The target was a MerR family transcriptional regulator from Bacillota: MVRKYYLQIYRHPLYSQDEAGWVQIQSLGIHPEVVRRLAELGIVEVVDDRLRADEVRRLYKVLRLRQTLGVNLPGASIIADLLDRIESLQQEVERLRRR

The starting antibody Fv, with VH and VL each numbered sequentially: VH: QVQLQESGPGLVAPSQSLSITCTVSGFSLTDYVVNWVRQPPGKGLEWLGMITAPGITNYNSALKSRLSISKDNSKSQVFLKMNSLHTDDTARYYCARRSLFGIDYWGQGTTVTVSS VL: DIVLTQSPASLSASVGETVTITCRASGNIGKELAWYQQKQGKSPQLLVYYASTLADGVPSRFSGSGSGTQYSLKINSLQPDDFGSYYCQHNSLPITFGGGTKLEIK

Backbone model:
């Protein structure tokens, strides 16, 4: 129930990254102050209003969980991490079953 | 663009049940939490409960035994039911959308009077 | 449950004055605090979210601050249109509203 719902929580919008893998927070389709609040909480890391491209998926997942469930930001972060862990374990089970 | 509108019975007798329908437009119930809030005449705001995008409900603990919130996503409707009404339940009843950080759109509210 | 205590319950002030309304939470709410304005006969409107961020269209004379259990709403250069009731709200479960502050313009 919860797993299926949250694996489809967000589509990545189109964005560009620089050669070092950083994305301007203004280009994410999210009010920049929202991104800065997540950085304040340590959920993502923002440097000079830029975010690593590999954290963009986590950013959107956390915000989607907050929006759809009404949980607080630390709670949404924990749920996001647990969903990632579940996905990794399921991939490992699937790989082992094919052996 | 975003709108919420409550429709309720107006006058209800004590001990009966209240049913209010919130019809929404400009957003999907599969994307947002909807809250119910009431305000007795001359008094403050009281949160009643909410229904999440997947349909999980949470209620004000003092009222939980009498409340039921449900929705129909395809009709863009959220429903509030309250049983065993008292005259103290006389209030203006609001449905309201929660965004990431607050309740950003409110319906105009519907007044319910509980009187014999 | 989180209890939010607003103070003052009511106040009067003149146009041009600066007023501050406070909201104290019974436990740490981690800036999950919103402020609403309700004008007579109207629905509430979101003013401030996450303790200090202004909602779209809110004049810059409004400001919110606070963390932990202590939060404030400040209105600089009070205008006639600012009278009404103000409510704080714990914006995460358990969701509660403060008792409200009625602001009357002298």
């Amino acid at each position: 129930m919860v797993r299926k719902y949250y694996l489809q929580i967000y589509r990545h919008p189109l964005y560009s990254q620089d050669e070092a893998g950083w994305v301007q927070i203004q280009s994410l389709g999210i009010h920049p102050e929202v991104v800065r609040r997540l950085a304040e909480l340590g959920i993502v890391e923002v440097v000079d209003d830029r975010l690593r491209a590999d954290e963009v998926r986590r950013l959107y997942k956390v915000l989607r969980l907050r929006q759809t469930l009404g949980v607080n930001l630390p709670g949404a972060s924990i749920i996001a991490d647990l969903l990632d862990r579940i996905e990794s374990l399921q991939q490992e089970v699937e790989r082992l079953r094919r052996r | 663009q975003v709108q919420l509108q409550e429709s309720g019975p107006g006058l209800v007798a004590p001990s009966q049940s209240l049913s209010i329908t919130c019809t929404v437009s400009g957003f999907s119930l599969t994307d947002y939490v909807v809250n119910w809030v009431r305000q007795p005449p001359g008094k403050g705001l009281e949160w009643l409960g909410m229904i999440t995008a997947p349909g999980i409900t949470n209620y004000n603990s003092a009222l939980k035994s009498r409340l039921s919130i449900s929705k129909d996503n395809s009709k863009s409707q959220v429903f509030l039911k309250m049983n065993s009404l008292h005259t103290d339940d006389t209030a203006r009843y609001y449905c309201a959308r929660r965004s990431l950080f607050g309740i950003d759109y409110w319906g105009q509210g519907t007044t319910v009077t509980v009187s014999s | 449950d989180i209890v939010l205590t607003q103070s003052p319950a009511s106040l009067s002030a003149s146009v041009g004055e600066t007023v501050t309304i406070t909201c104290r939470a019974s436990g740490n709410i981690g800036k999950e605090l919103a402020w609403y304005q309700q004008k007579q006969g109207k629905s509430p409107q979101l003013l401030v979210y996450y303790a200090s961020t202004l909602a779209d269209g809110v004049p810059s004379r409004f400001s919110g601050s606070g963390s932990g259990t202590q939060y404030s709403l400040k209105i600089n250069s009070l205008q006639p249109d600012d009278f009404g009731s103000y409510y704080c709200q714990h914006n995460s479960l358990p969701i509660t509203f403060g008792g409200g502050t009625k602001l009357e313009i002298k």

Every structure and outcome described here came from a model's prediction, and none from an experiment.

In trial 1, the VH M50->L/VH L100->Y/VL Y50->N variant lost predicted affinity against the starting design, the first template. VH L100 had rested against target L63, R66 and Q67; tyrosine reached V34 but gave up the packing on R66 and Q67. VL N50 still met target R37, yet VL S52 and T53 lost their hydrogen bonds to it, and VH L50 shed a faint contact with target L69. New contacts from VL residues 30 to 32 apparently did not compensate.

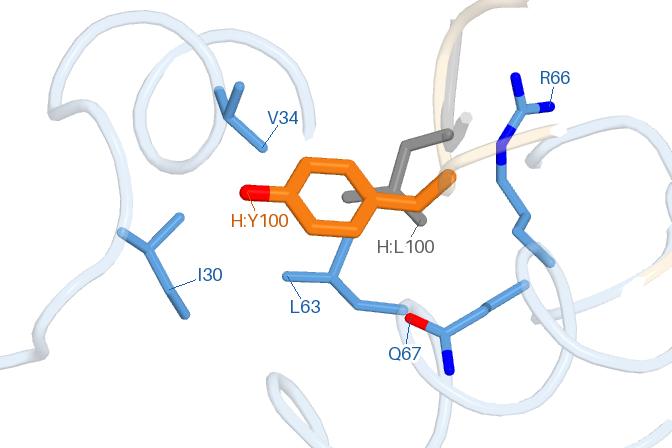
VH L100->Y beside target V34, L63, R66 and Q67, with the old side chain gray, the new one orange and target residues blue. Throughout, dashed lines are the polar contacts of just the one model drawn; only those that persist from model to model count as bonds in the text.

In trial 2, VH Y32->W/VL Y50->G/VL N91->K was an affinity-reducing change in the modelled complex. Tryptophan lay against target Q67 as tyrosine had. Glycine offered target R37 a backbone hydrogen bond in place of an aromatic ring, and the bonds from VL S52 and T53 again disappeared. The lysine put a positive charge near target R66, probably adding repulsion.

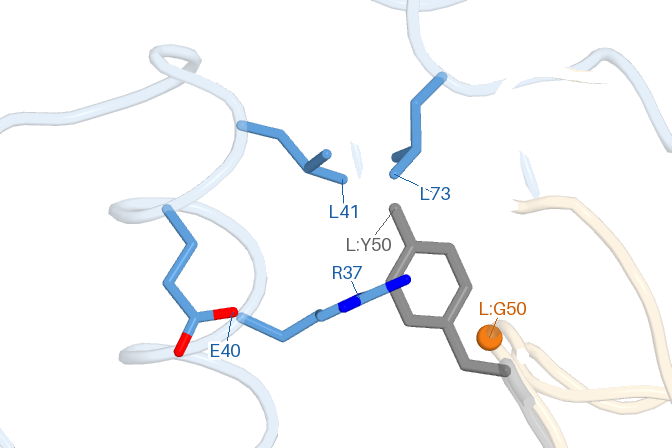
VL Y50->G beside target R37, E40, L41 and L73.

Trial 3 examined VH A53->Q/VL E32->D/VL S52->D, which diminished predicted binding. VL D32 kept the salt bridge to target R66, and VL D52 turned a hydrogen bond with target R37 into a salt bridge. However, VH Q53 lost alanine's backbone bond to target T68, while VH D31 and Y32 lost their hold on target R64 and Q67. The larger glutamine may have displaced these loops.

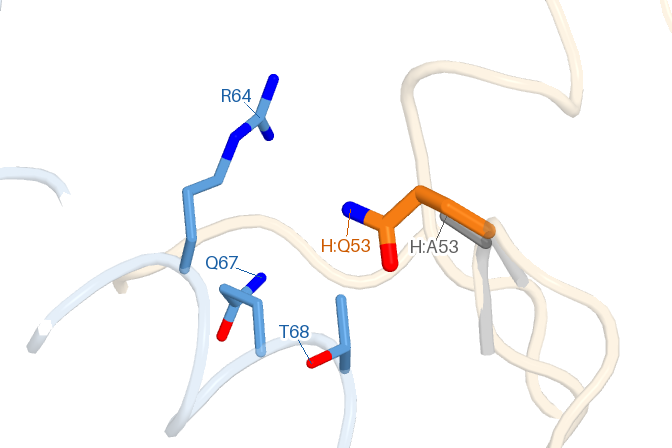
VH A53->Q near target R64, Q67 and T68, with the old binder laid onto the new pose.

In trial 4, VH Y32->L/VH R98->M/VH L100->F lowered computed binding. VH L32 still met target Q67. Methionine removed a positive charge near target R66 but only grazed G70, where arginine had packed. Phenylalanine reached target V34 and L73 while losing leucine's packing and backbone bond to R66, and VH D31 lost its bond to target Q67. Extra hydrophobic contact seemed a poor exchange for these interactions.

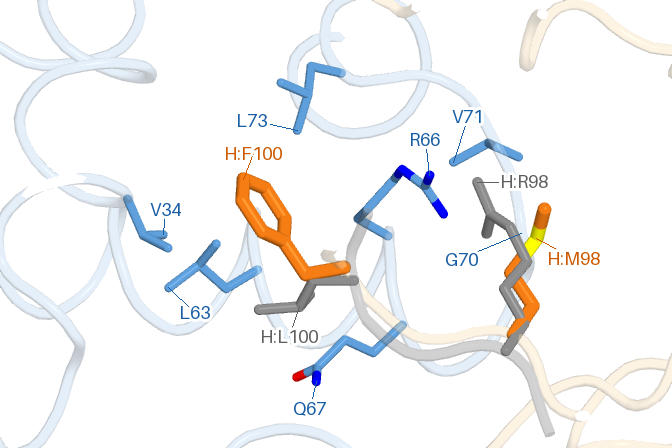
VH L100->F/VH R98->M among target V34, L63, R66, Q67, G70 and L73.

The predicted consequence of VH Y32->D/VH F101->L/VL E32->S in trial 5 was greatly weakened binding. The variant could not be placed reliably, so its contacts were unknown. In the template, the two rings had covered target Q67, V34, R66 and L73, and the glutamate had paired with R66. Removing them together plausibly left too little to anchor the complex.

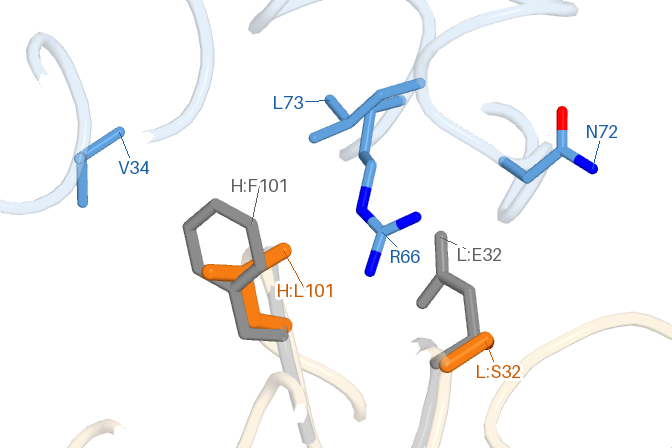
VH F101->L/VL E32->S near target V34, R66 and L73, with the variant laid onto the template's pose.

In trial 6, the VH T52->N/VH R98->K/VL T53->I variant gained predicted affinity. Asparagine kept threonine's packing on target L69 and added a hydrogen bond to its backbone. Lysine stayed near target R66 but no longer packed against G70. Isoleucine exchanged threonine's contacts with target E33 and R37 for packing against H31. The new bond and nonpolar surface may both have helped, though neither was tested alone. This variant became the template.

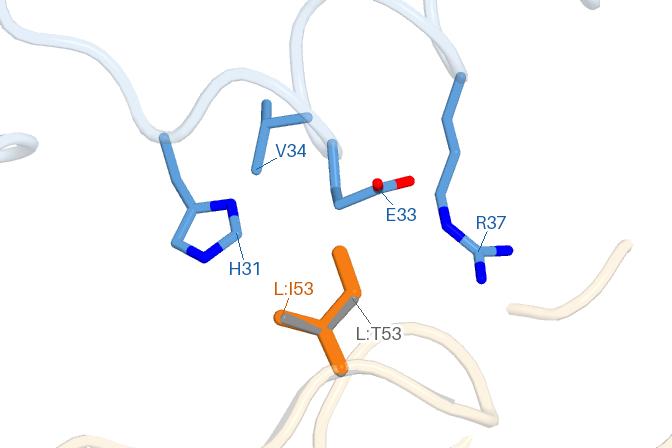
VL T53->I near target H31, E33, V34 and R37, with the old binder laid onto the new pose.

In trial 7, VH Y32->S/VH N52->I/VH D104->A was a strongly affinity-reducing change in the modelled complex. Serine lost the ring's contact with target Q67 and merely brushed T68. Isoleucine still met target L69, but its side chain could not hydrogen-bond, and VH D31 also lost its bond to target Q67. VH position 104 had no lasting target contact in either form, so any effect there was presumably indirect.

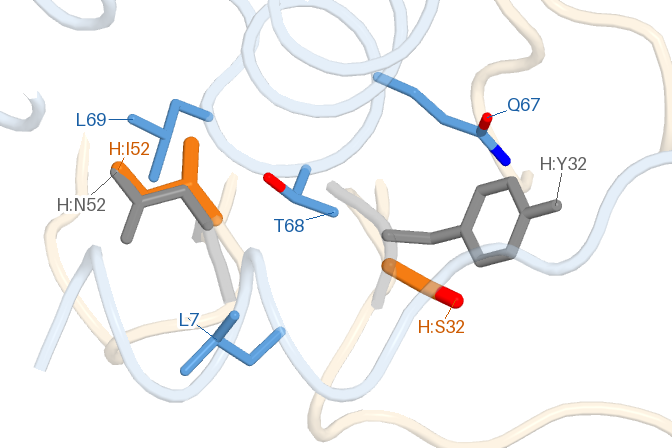
VH N52->I/VH Y32->S beside target Q67, T68 and L69.

Trial 8 examined VH L100->M/VH F101->Y/VL D56->S, which left predicted binding essentially unaffected. Methionine, flexible and nonpolar, reproduced leucine's contacts with target L63, R66 and Q67. Tyrosine met target V34 and R66 more lightly than phenylalanine had, and VL position 56 stayed out of regular contact. The template was retained.

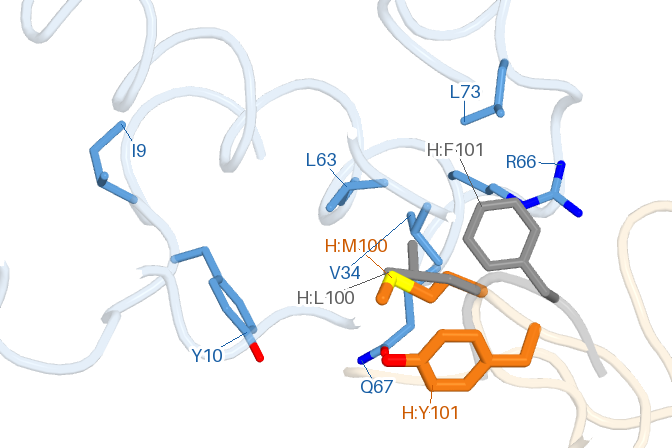
VH L100->M/VH F101->Y among target V34, L63, R66 and Q67.

In trial 9, VH S99->G/VL K31->S/VL D56->E raised computed binding. None of the original residues had held a steady target contact, and afterwards only VL S31 grazed target R37, so the contacts did not explain the gain. Removing a lysine near that arginine might have eased repulsion, or glycine might have relaxed the VH loop. All three replacements entered the template.

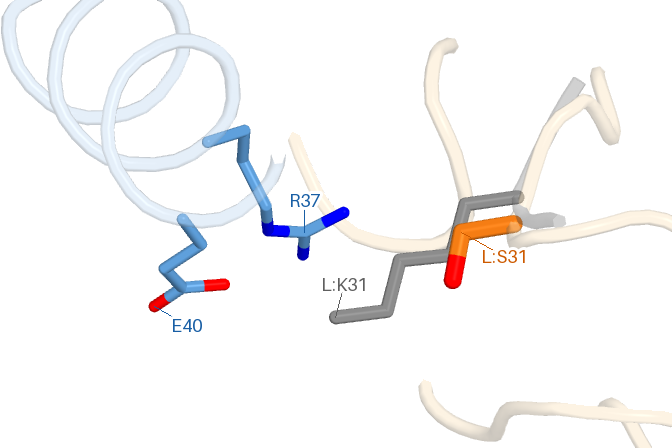
VL K31->S beside target R37 and E40.

The predicted consequence of VH V33->I/VH L100->P/VL E32->D in trial 10 was weakened binding. Isoleucine packed against target Q67, T68 and L69, which valine had only brushed. Proline kept the backbone bond to target R66 but lost leucine's packing on L63 and R66. Aspartate retained the salt bridge to target R66, although its shorter reach may have made the geometry less favorable.

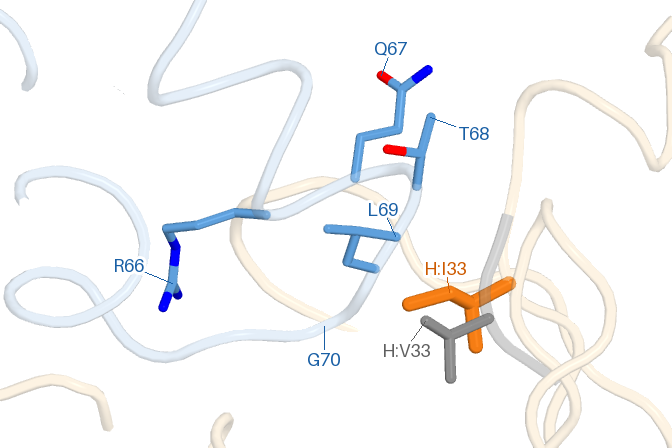
VH V33->I beside target Q67, T68, L69 and G70.

In trial 11, the VH D31->G/VH V33->I/VL E32->D variant lost predicted affinity. Glycine gave up the salt bridge to target R64 and the backbone bond to Q67, while isoleucine added packing on Q67 and T68. VL D32 again paired with target R66. Either the missing VH charge or the shortened VL side chain could have contributed.

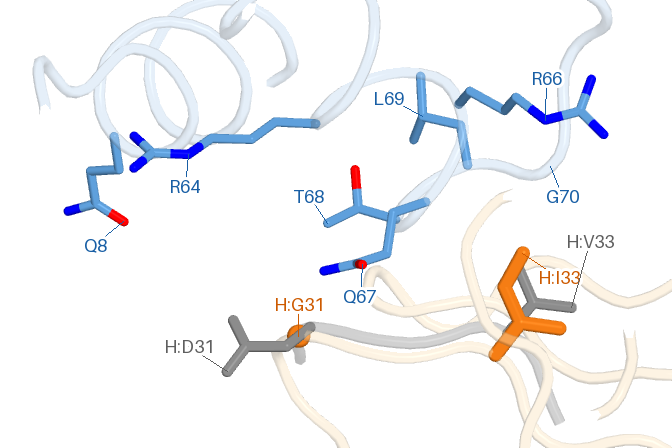
VH V33->I/VH D31->G near target R64, Q67 and T68.

In trial 12, VH N52->V/VH P54->F/VH L100->R was an affinity-reducing change in the modelled complex. Valine lost the hydrogen bond to target L69, and phenylalanine lost proline's contact with target Y5. Arginine kept the backbone bond to target R66 but packed only against L63, bringing positive charge to an already basic patch. New contacts from VH V33 and VL E32 apparently fell short of offsetting this.

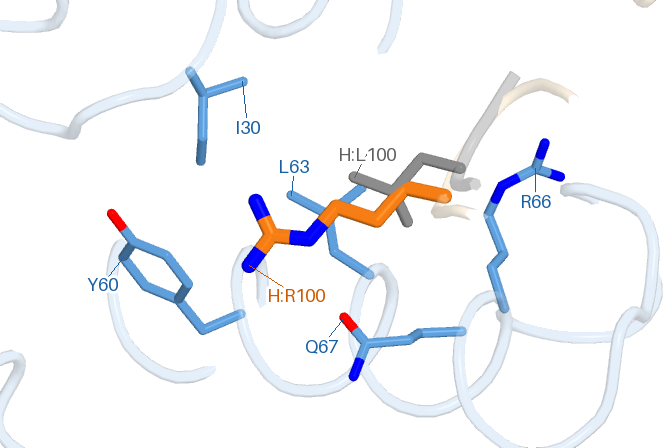
VH L100->R among target Y60, L63, R66 and Q67.

Trial 13 examined VH D31->G/VH V33->I/VL S92->G, and predicted binding was about unchanged. VH G31 again lost the bonds to target R64 and Q67, isoleucine packed against T68, and VL G92 shed a faint contact with target N72. The template stayed. Since trial 11 shared both VH replacements, the comparison pointed to VL E32->D as the liability there, unless VL G92 compensated here.

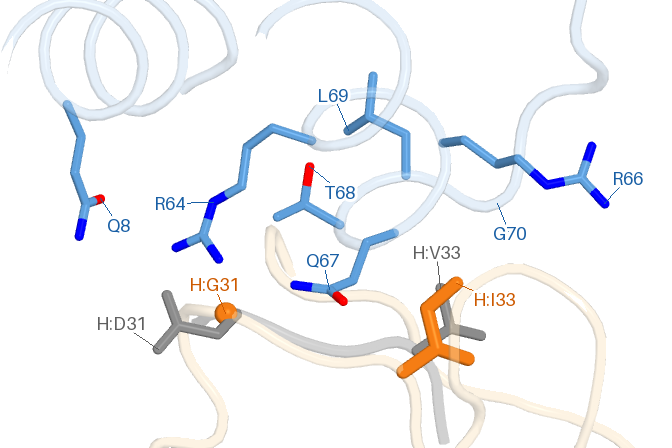
VH V33->I/VH D31->G beside target R64, Q67, T68 and L69.

In trial 14, VH D31->S/VH F101->A/VL E32->R sharply lowered computed binding. No dependable arrangement of the complex emerged. The template's two acids had paired with target R64 and R66, and its phenylalanine had covered V34 and R66. Removing that ring while reversing the charge facing R66 probably undermined the center of the interface.

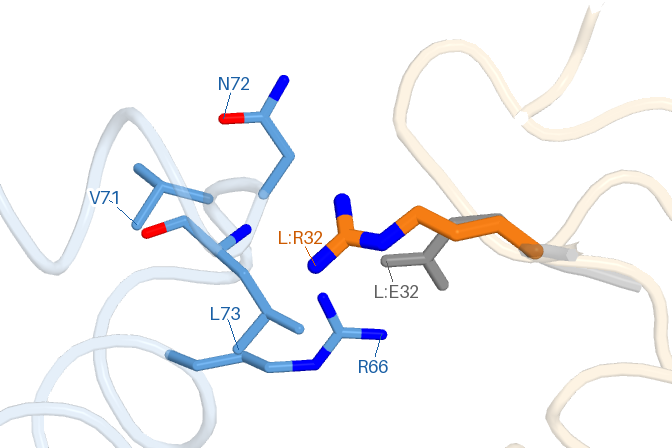
VL E32->R near target R66, N72 and L73, with the variant laid onto the template's pose.

The predicted consequence of VH T30->M/VH L100->M/VH F101->Y in trial 15 was weakened binding. VH M30 turned a glancing contact with target Y5 into packing and a backbone bond. However, VH positions 100 and 101 both stopped packing against target R66, and VL Y50 shifted from target R37 to R66 and L73. The same pair at 100 and 101 had been tolerated in trial 8, suggesting that VH M30 or the different background mattered.

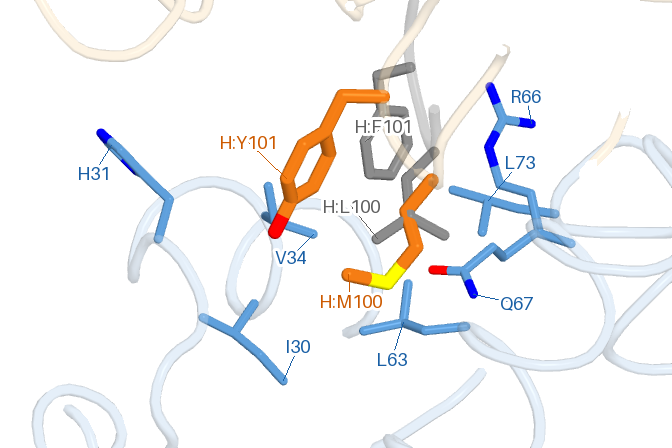
VH L100->M/VH F101->Y near target V34, L63, R66, Q67 and L73.

In trial 16, the VH V33->I/VH N52->T/VH L100->P variant roughly kept its predicted affinity. Threonine lost the hydrogen bond to target L69, but isoleucine gained a backbone bond to Q67 and packing from Q67 through L69. Proline kept the bond to target R66 and, unlike in trial 10, the contact with L63. Gains and losses seemed to balance, and the template stayed. The contrast with trial 10 cast further suspicion on VL E32->D.

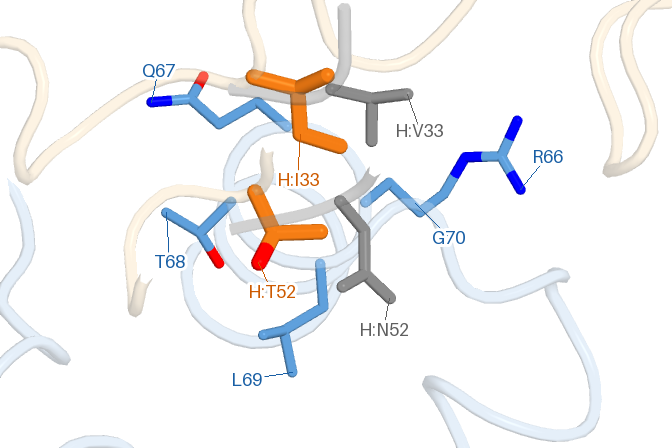
VH V33->I/VH N52->T beside target Q67, T68 and L69.

In trial 17, VH V33->M/VL S92->T/VL L93->T was a roughly affinity-neutral change in the modelled complex. Methionine settled against target G70, which valine had only skimmed. VL T92 lost a marginal contact with target N72, and VL T93 grazed target G70 as leucine had. These lightly engaged positions appeared to tolerate modest replacements, and none was carried forward.

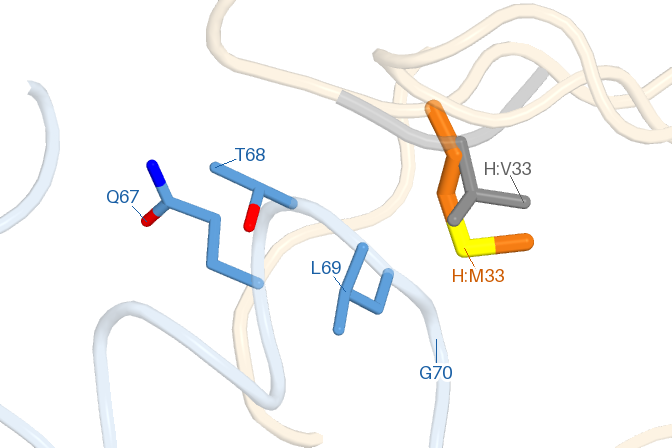
VH V33->M beside target Q67, T68, L69 and G70.

Trial 18 examined VH P54->I/VH L100->F/VL S92->R, which greatly diminished predicted binding. Isoleucine kept proline's contact with target L69 but lost Y5. VH F100 spread onto target V34 and L73 and left Q67, while VH F101 lost its packing on V34 and R66, as though the adjacent rings competed for space. VL R92 only brushed target N72, as serine had, but added positive charge near a basic surface.

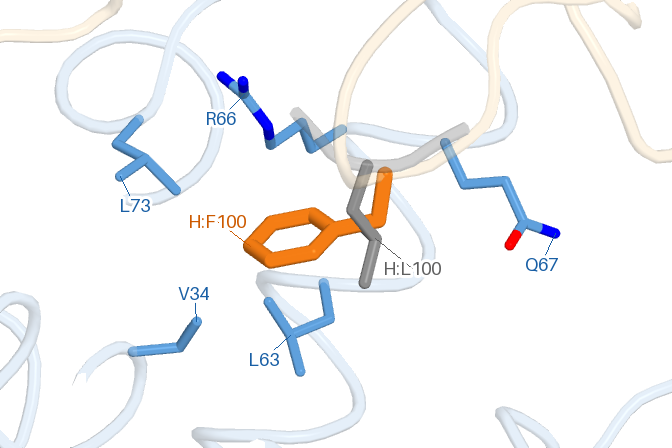
VH L100->F among target V34, L63, R66, Q67 and L73.

The best design overall was the template from trial 9, carrying VH T52->N/VH R98->K/VH S99->G/VL K31->S/VL T53->I/VL D56->E. It was predicted to bind better than the start, with moderate confidence in its interface.

Its sequence: VH: QVQLQESGPGLVAPSQSLSITCTVSGFSLTDYVVNWVRQPPGKGLEWLGMINAPGITNYNSALKSRLSISKDNSKSQVFLKMNSLHTDDTARYYCARKGLFGIDYWGQGTTVTVSS VL: DIVLTQSPASLSASVGETVTITCRASGNIGSELAWYQQKQGKSPQLLVYYASILAEGVPSRFSGSGSGTQYSLKINSLQPDDFGSYYCQHNSLPITFGGGTKLEIK

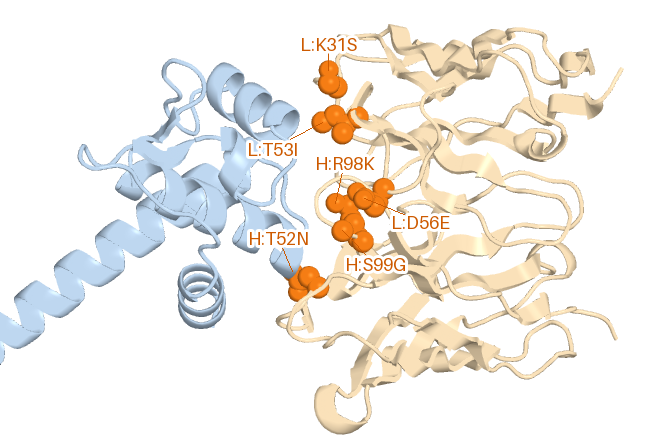
The whole final complex, with the target pale blue, the binder pale orange and side chains that differ from the start as orange spheres.

Taken together, the predictions favored a binder that surrounded target R66 with glutamate at VL 32, phenylalanine at VH 101 and a medium-sized nonpolar residue such as leucine at VH 100. Along target Q67 to L69, they favored tyrosine at VH 32, a hydrogen-bonding asparagine at VH 52, and compact alanine and proline at VH 53 and 54. VH D31 paired with target R64, although its loss was tolerated in one combination. Around target R37, the preferred set was tyrosine at VL 50, serine at VL 31 and 52, and isoleucine at VL 53 against target H31, E33 and V34. Lysine at VH 98, glycine at VH 99 and glutamate at VL 56 accompanied the gains without a clear role in the contacts.

The predictions disfavored variants that shortened, removed or reversed the acid at VL 32, removed the ring at VH 32, VH 101 or VL 50, put an aromatic residue at VH 100, or added positive charge at VH 100, VL 91 or VL 92. Because replacements always came in groups, each of these preferences remained an inference.